# Mutating a minibinder against uridylate kinase

A phenylalanine sits in a loop on the surface of uridylate kinase from a Candidatus Woesearchaeota archaeon, just beyond a stretch rich in proline and glycine. That loop and the charged helices near it form part of the site for a 64-residue minibinder.

Target sequence: MKIVFSLGGSVIVPGDIDSKFIKDFSNFIKRIAKKYKISIVCGGGSTARKYIASVPQLDDISKHEIAIKATHLNAMLIAKLVKGKFSEEAPEKIAKGINKELIVSGGYKPGWTTDVDATIIAKEAKADLLINVTNVNYVYDSDPKINKGAKKIERIKWDEFLKLPAMQPGPGAHFVFDLEAAKICQKAKIKVVVVGKDIKNIENLIECKKFEGTLIE

Starting binder: DEELKESLIKFLDKLFKLFEERYKKSEDLKGDEEFYELKKAWSEYLKEAIKNGDYEPFENYKLF

Backbone model:
Amino acid sequence: MKIVFSLGGSVIVPGDIDSKFIKDFSNFIKRIAKKYKISIVCGGGSTARKYIASVPQLDDISKHEIAIKATHLNAMLIAKLVKGKFSEEAPEKIAKGINKELIVSGGYKPGWTTDVDATIIAKEAKADLLINVTNVNYVYDSDPKINKGAKKIERIKWDEFLKLPAMQPGPGAHFVFDLEAAKICQKAKIKVVVVGKDIKNIENLIECKKFEGTLIE
Amino acid sequence: DEELKESLIKFLDKLFKLFEERYKKSEDLKGDEEFYELKKAWSEYLKEAIKNGDYEPFENYKLF
């Protein structure tokens, strides 16, 4: 079984670095890497935004390149902890190595989110599952902070996911997976599961046990 | 301040232009006009929110 993780920057650095989560996740990965072929993509999150906000005078491409390096910092940290290899290569090339080594990466080029990088790896490697680890446990149909009637979603098809109120511009927007990545997954029929930071819950998912999260297929 | 707003708006314009380049070449995206319009609507919404001094949509949008 081939598994790609998209590890949100907000779960690595929600404010300060979440050292406990990083340790627990890394130990979990080292354990399951004995049984599964794994690739991990790390986001930059608020770290990337802080760097960009500090240099409004830079041109837009330079800002994007700096944001990419913030994702690489997180990816290097995770790579060291899981005893894997950090890579800056194109996601298509990273995918070719999934059977041979545990590769941890970040953003590849300006204008892509790390969800797109993870999706391209999953597509090219023919991964069985893309796991999107976020700071929320579910996709909601609308922002629960604004819409009291917002409903958590346990299972949804890609075409319905893209039409959710949460995926539309407006006050009720609340999405946890990049729109471009979602479209690619729809076309390639990639299964994505959105989960929170609970390691046991992620293990239950991988073992085909009852889990808390949203399956999109 | 107006300089911050202009900086963020230019940043969002560049992100959308990079998307347009991918849209034209991608086997997964090209020709999907409904999706193109969705991405465009998001870009316009974020810029309008910034113009009105509401930065929360920009902070919550997935950029990287």
């Amino acid at each position: 079984m081939k598994i790609v993780f998209s590890l949100g920057g907000s779960v690595i650095v929600p404010g300060d670095i979440d050292s406990k989560f990083i340790k627990d996740f890394s130990n979990f990965i080292k354990r399951i890497a004995k049984k599964y072929k794994i690739s991990i993509v790390c986001g930059g999150g608020s770290t990337a935004r802080k760097y960009i906000a500090s240099v409004p005078q830079l041109d837009d491409i330079s800002k994007h390149e700096i944001a990419i390096k913030a994702t690489h910092l997180n990816a290097m940290l995770i790579a060291k902890l899981v005893k894997g290899k950090f890579s800056e290569e194109a996601p298509e090339k990273i995918a070719k190595g999934i059977n041979k080594e545990l590769i941890v990466s970040g953003g590849y080029k300006p204008g892509w989110t790390t969800d797109v990088d993870a999706t391209i790896i999953a597509k090219e490697a023919k991964a069985d599952l893309l796991i999107n680890v976020t700071n929320v446990n579910y996709v909601y149909d609308s922002d629960p902070k604004i819409n009291k009637g917002a409903k958590k979603i346990e299972r949804i098809k890609w075409d319905e996911f893209l039409k959710l109120p949460a995926m539309q511009p407006g006050p009720g927007a609340h999405f946890v997976f990049d729109l471009e990545a979602a479209k690619i997954c729809q076309k390639a029929k990639i299964k994505v599961v959105v989960v929170g930071k609970d390691i046991k819950n992620i293990e239950n998912l991988i073992e085909c046990k009852k889990f808390e999260g949203t399956l999109i297929e | 301040d107006e300089e911050l707003k202009e900086s963020l708006i230019k940043f969002l314009d560049k992100l959308f232009k990079l998307f347009e380049e991918r849209y034209k070449k991608s086997e997964d995206l090209k020709g999907d006009e409904e999706f193109y319009e969705l991405k465009k609507a998001w870009s316009e919404y974020l810029k309008e929110a910034i113009k009105n001094g509401d930065y929360e949509p920009f902070e919550n949008y997935k950029l990287f």

The structures and all effects on binding here are a computer model's presumably reasonable guesses, not measurements. Each candidate is made from the best design so far, the incumbent, and compared with it.

## Candidate 1: L15I, D32L and E34K

The L15I, D32L, E34K variant is thought to be far less able to bind the target. Binder Ile15 still rests on target His64, and position 34 has little contact to lose. In the loop after the binder's first helix, Leu32 touches target Lys183 but cannot replace the aspartate's salt bridge. That is a plausible cost, though the mutations are not separated. The starting design stays.

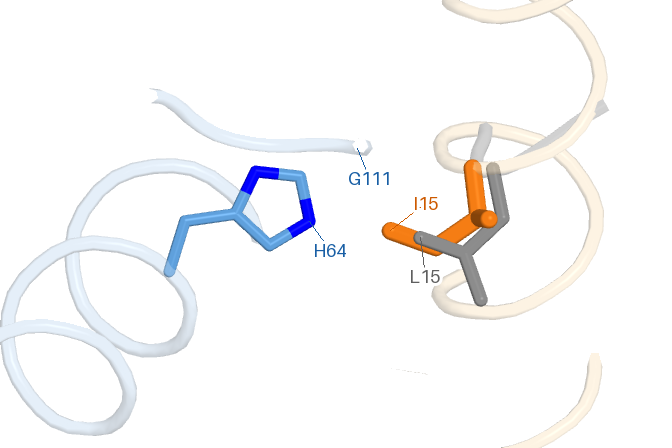
L15I beside target His64 and Gly111, with the old side chain gray, the new one orange and target residues blue. The close-ups each come from a single predicted structure, whose polar contacts are dashed; the text counts only contacts that most of the models share.

## Candidate 2: S7F, D28N and E34R

For S7F, D28N and E34R, the model predicts severely impaired binding. In the incumbent, Ser7 hydrogen-bonds to target Lys63, Asp28 pairs with target Lys123, and Glu34 grazes target Lys163. Removing a hydroxyl and two negative charges near lysines looks unfavorable, but the variant cannot be placed reliably, so its contacts are unknown. It is dropped.

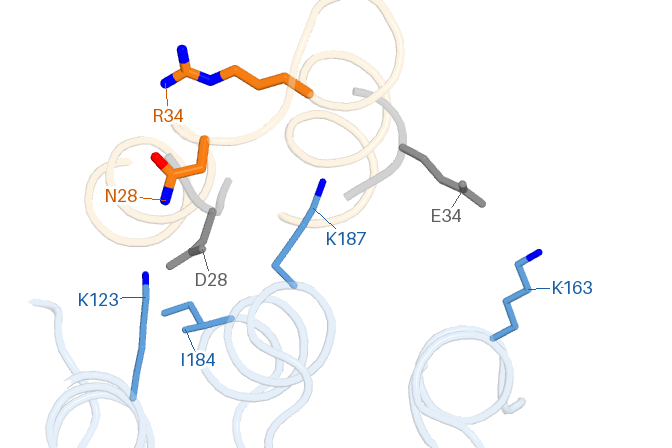
D28N and E34R laid onto the incumbent's pose, near target Lys123, Lys163, Ile184 and Lys187.

## Candidate 3: F11L and D28E

With F11L and D28E installed, the design is expected to prove an equivalent binder. Binder Glu28 preserves the salt bridge to target Lys123 and the packing on Ile184 and Lys187. In the first helix, Leu11 trades target Ile52 and His64 for Asp60, to which its backbone hydrogen-bonds. The exchange appears even, and the incumbent stays.

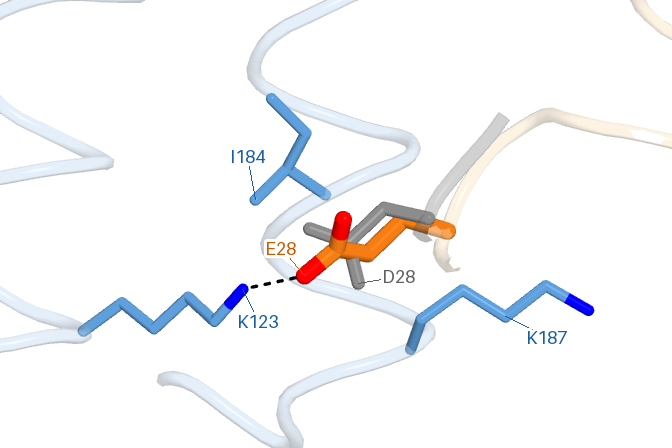
D28E with target Lys123, Ile184 and Lys187.

## Candidate 4: Y45I and K62L

After Y45I and K62L, the binder likely binds much more loosely. Ile45, in its second helix, keeps target Pro169 but loses the packing and hydrogen bond at Gly170. In its tail, Leu62 gives up a salt bridge to target Asp115, packing on Phe175 and a hydrogen bond to the Val176 backbone, and only brushes Thr113. Either mutation could be responsible, and neither is kept.

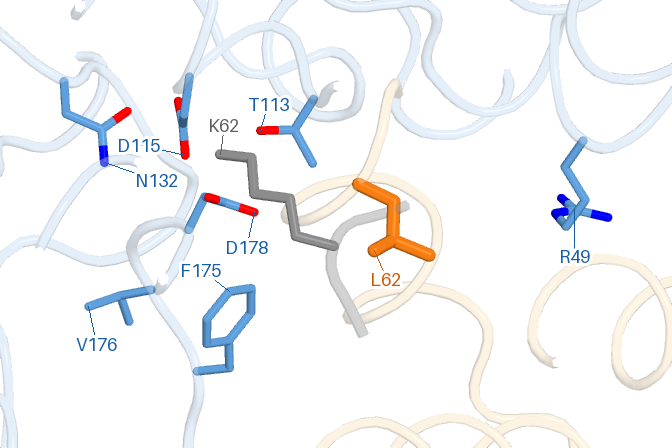
K62L among target Thr113, Asp115, Phe175 and Val176.

## Candidate 5: F11P and E59Y

F11P with E59Y is thought to leave the binder about as able to bind. Its Pro11 contacts target Asp60 in place of Ile52 and His64, while Tyr59 loses a marginal contact with target Arg49. Proline usually strains a helix, but new contacts between binder Tyr61 and target Ala173 may compensate. The incumbent is unchanged.

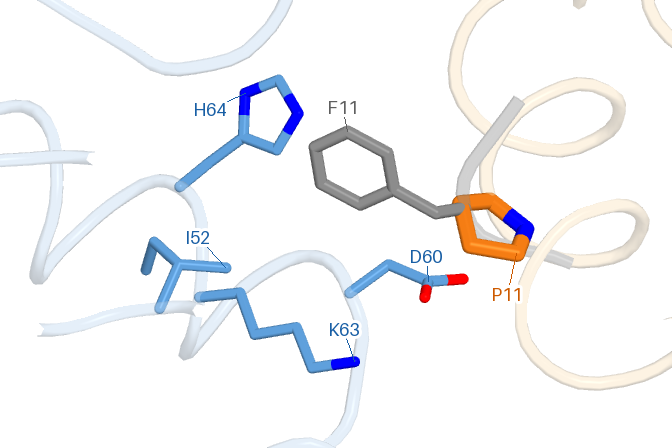
F11P with target Ile52, Asp60, Lys63 and His64.

## Candidate 6: Y45H and F64Y

The prediction for Y45H and F64Y is essentially unaltered binding. Binder His45 holds target Pro169 but lets go of Gly170, suggesting that the hydrogen bond there is dispensable. The binder's terminal Tyr64 stays on target Ala48 and Ala67, swaps Ile52 for His64 and loses the backbone bond to Thr114. Another aromatic ring seems acceptable at both positions, but neither is adopted.

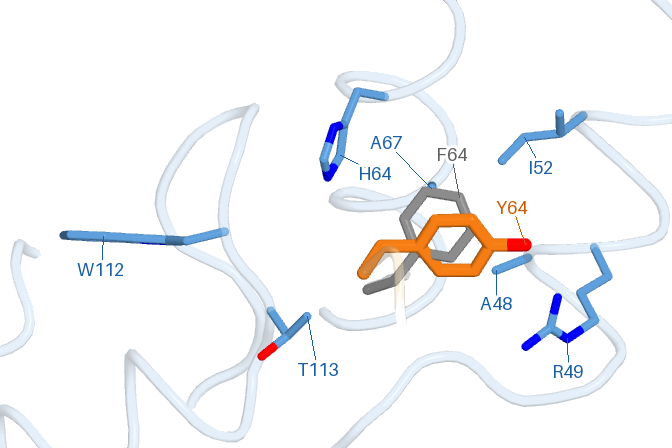
F64Y among target Ala48, Ile52, His64 and Ala67.

## Candidate 7: A41K and W42Y

With A41K and W42Y, the design is expected to be an inferior binder. Its Lys41 makes only glancing contact with target Pro169, where alanine packs. Tyr42 keeps most of the tryptophan's partners on the target, but loses Ala173 and moves its hydrogen bond from the Met167 backbone to that of Gln168. A poorer fit to this loop may be the cause, although the binder's first helix also sheds contacts. Both mutations are discarded.

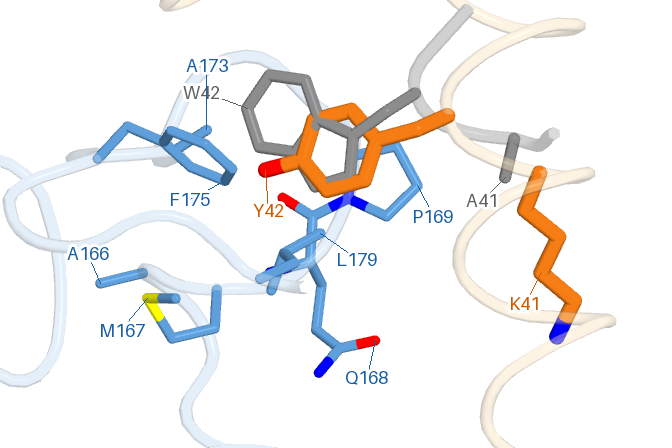
W42Y and A41K against target Met167, Gln168, Pro169, Ala173 and Phe175.

## Candidate 8: K39V and Y45Q

After K39V and Y45Q, binding is likely far looser. Binder Val39 scarcely reaches target Leu179, on which the longer lysine packs, and Gln45 keeps target Pro169 and the bond to Gly170. Valine's short, branched side chain suits helices poorly, and position 45 loses its ring, but the modest contact changes do not explain so large a drop. The starting design remains the incumbent.

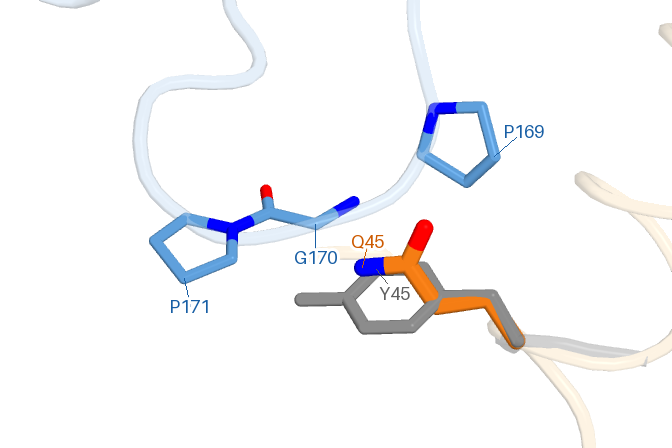
Y45Q beside target Pro169, Gly170 and Pro171.

## Candidate 9: D28Y and K62P

The D28Y, K62P variant is thought to be better able to bind the target. Binder Tyr28 replaces the salt bridge to target Lys123 with a hydrogen bond and lies against Lys123, Ile184 and Lys187, whose hydrocarbon portions suit a ring. Binder Pro62 gives up target Asp115 and Val176, but keeps Phe175, unlike the earlier leucine, and adds Asp178. Proline may also stiffen the tail. The credit cannot be divided, and both mutations enter the new incumbent.

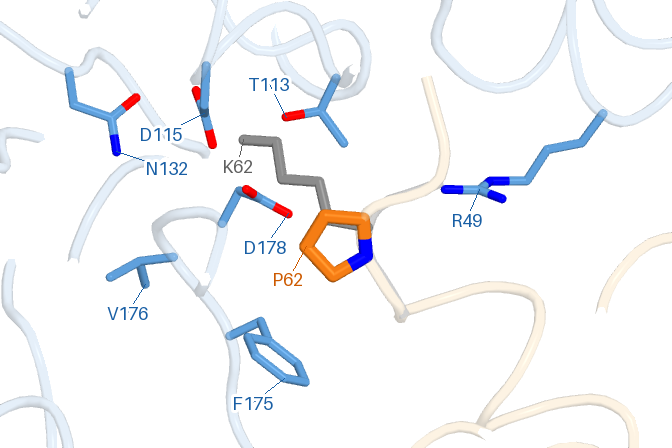
K62P among target Asp115, Phe175, Val176 and Asp178.

## Candidate 10: K10R and L15K

For K10R and L15K, the model predicts improved binding. Both first-helix positions only skim the target beforehand. Arg10 now forms a salt bridge with target Asp60 and a hydrogen bond to the Pro56 backbone, as its broad guanidinium group allows, despite the like charge of target Lys63 nearby. Binder Lys15 lies along target His64 and bonds to the Gly111 backbone. These added polar contacts plausibly explain the gain, and both mutations are carried forward.

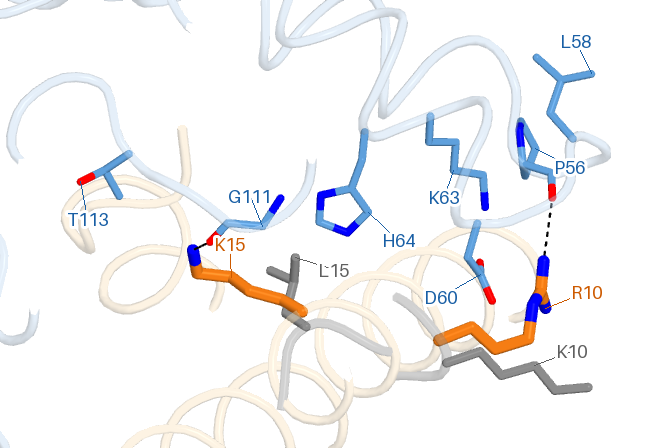
K10R and L15K with target Pro56, Asp60, Lys63, His64 and Gly111.

## Candidate 11: K39M, W42V and D54N

With K39M, W42V and D54N installed, the design is expected to prove a superior binder. Its Met39 covers target Leu179 as lysine does, but without the charge. Val42 retains only target Pro169 and Phe175 from the tryptophan's broad footprint, and position 54 has no lasting contact either way. Binder Leu38 now meets target Gln168, so the helix may settle more comfortably, but the contacts alone do not explain the gain. This becomes the incumbent.

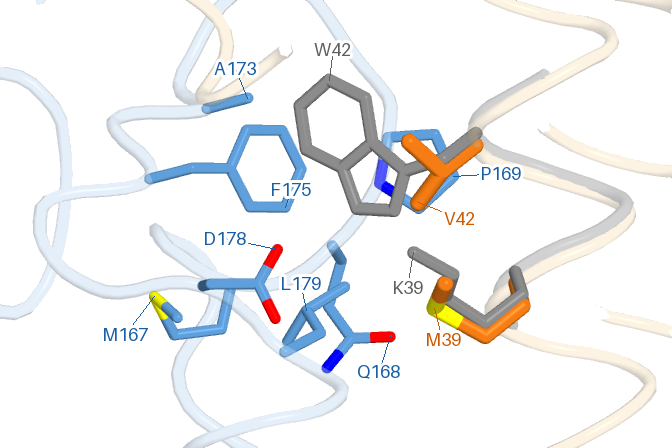
W42V and K39M against target Met167, Pro169, Phe175 and Leu179.

## Candidate 12: R10N and D32E

After R10N and D32E, the binder likely binds much as before. Its short Asn10 loses the bonds to target Pro56 and Asp60, while the longer Glu32 pairs with target Lys187 as well as Lys183. A gain at one site may offset a loss at the other. Neither mutation is kept.

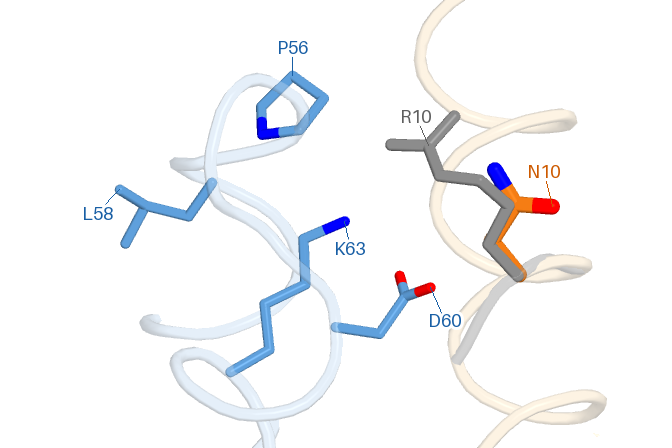
R10N near target Pro56, Leu58, Asp60 and Lys63.

## Candidate 13: R10K, L18V and E59H

R10K, L18V and E59H are thought to leave the binder less able to bind. Its Lys10 keeps the charge but hardly contacts target Asp60, and the smaller Val18 holds target Gly111 while losing Pro110. His59 preserves a bond to target Arg49, made through the binder's backbone. The first-helix losses are the likelier cause, and the incumbent stands.

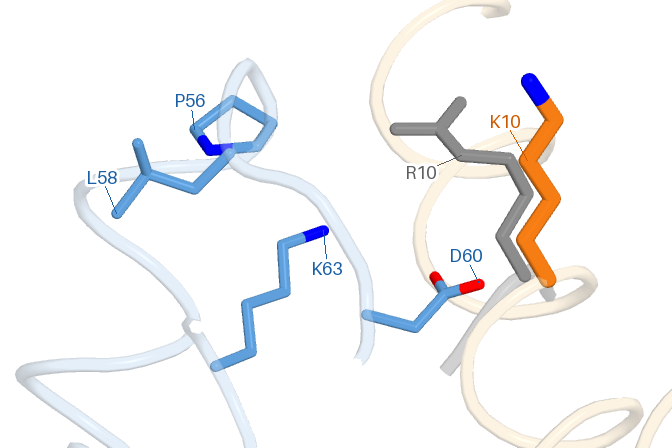
R10K near target Pro56, Leu58, Asp60 and Lys63.

## Candidate 14: R10Y and V42Y

The prediction for R10Y and V42Y is impaired binding. Binder Tyr10 forfeits the arginine's salt bridge and hydrogen bond. Tyr42 stays on target Phe175 but exchanges Pro169 for Leu179. Tyrosine at 42 has now accompanied two predicted declines, though never as the sole mutation. The variant is set aside.

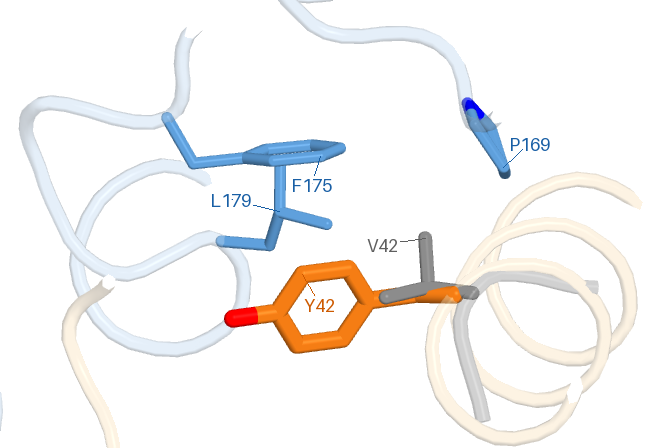
V42Y with target Pro169, Phe175 and Leu179.

## Candidate 15: K14H and F64R

With K14H and F64R, the design is expected to be a poorer binder. Its His14 keeps target Asp60, Ile61 and His64 and adds a hydrogen bond to the last. Binder Arg64 keeps target Ala67 but leaves Ala48, Arg49 and Ile52 for Thr71 and the Trp112 backbone. Taking the ring off that largely nonpolar patch probably outweighs the new bonds. The incumbent stays.

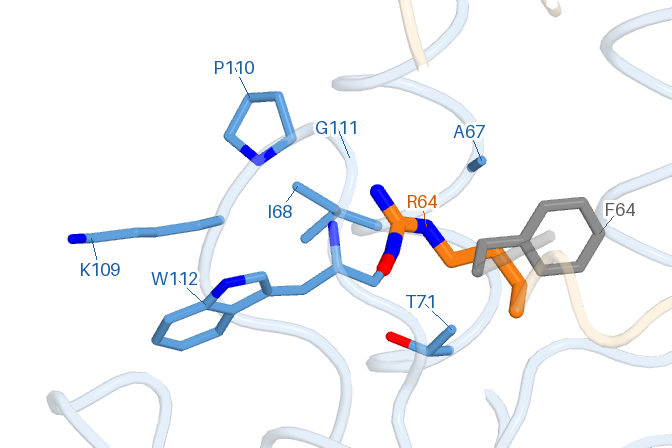
F64R among target Ala67, Thr71 and Trp112.

## Candidate 16: E3N and Y61R

After E3N and Y61R, the binder likely binds far more loosely. In the incumbent, Glu3 rests on target Pro56, and Tyr61 packs against target Phe175 while its backbone bonds to Arg49. An arginine there could lose the aromatic contact and repel target Arg49, but with no trustworthy placement of the variant this is conjecture. Neither mutation is retained.

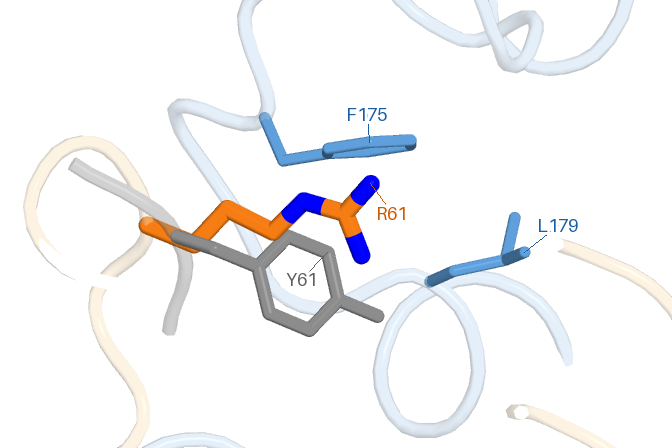
Y61R with target Phe175 and Leu179.

## Candidate 17: F11M and L38I

The F11M, L38I variant is thought to be less able to bind the target. Binder Met11 keeps target Ile52, Lys63 and His64, though its backbone bond to His64 goes, and binder Lys14 and Lys15 also slip off that histidine. Ile38, branched closer to the backbone than leucine, only grazes target Gln168 and Leu179. Looser packing on either helix could account for the result, and the incumbent holds.

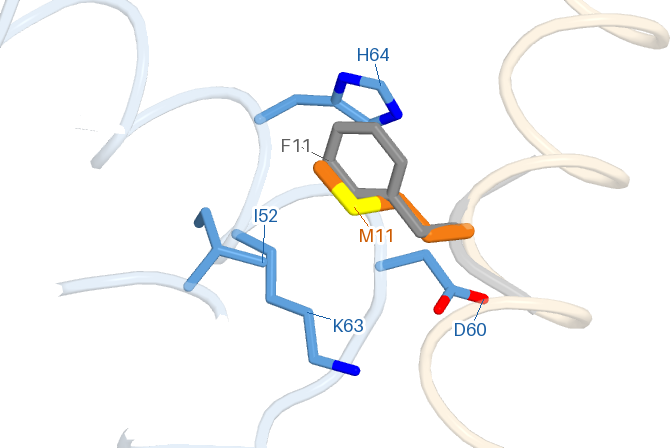
F11M with target Ile52, Asp60, Lys63 and His64.

## The design with K10R, L15K, D28Y, K39M, W42V, D54N and K62P

Candidate 11 is the best overall. It is predicted to bind far better than the start, and its interface is modelled with confidence.

Final binder: DEELKESLIRFLDKKFKLFEERYKKSEYLKGDEEFYELMKAVSEYLKEAIKNGNYEPFENYPLF

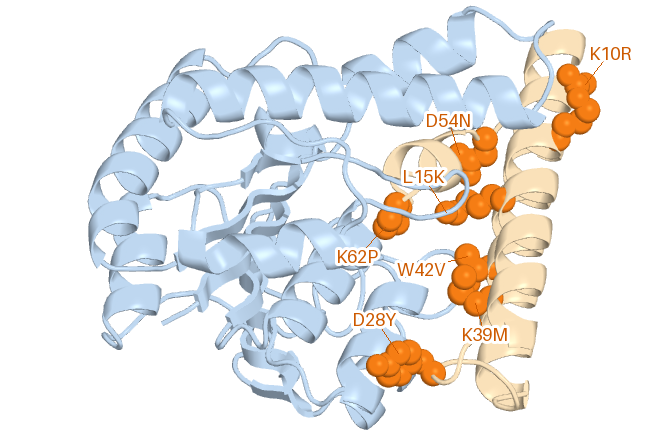
The whole complex, with the target pale blue, the binder pale orange and side chains that differ from the start as orange spheres.

## What this target wants

Because every candidate combines mutations, the preferences at single positions are inferences. Along the binder's first helix, the predictions favor long basic side chains: Arg10 for target Asp60 and Pro56, Lys15 for target His64 and Gly111, and the unmutated Arg22 for target Glu180. Binder Phe11 and Leu18 supply packing between them, although position 11 can tolerate change. In the following loop, tyrosine at 28 and an acid at 32 suit target Lys123, Lys183 and Lys187.

On the second helix, the predictions favor a nonpolar face of Phe35, Leu38, Met39 and Val42, with a ring at 45, across target Leu179, Phe175 and Pro169. In the tail, they favor Tyr61 and Pro62 against target Phe175, and an aromatic residue at 64 over target Ala48 and Ala67.

They disfavor candidates that put arginine in place of the tail's rings, remove the acid at 32, or carry β-branched residues at 15, 18, 38 or 39, lysine at 41 or tyrosine at 42. The starting salt bridges at 28 and 62 appear expendable when the replacements pack against the target.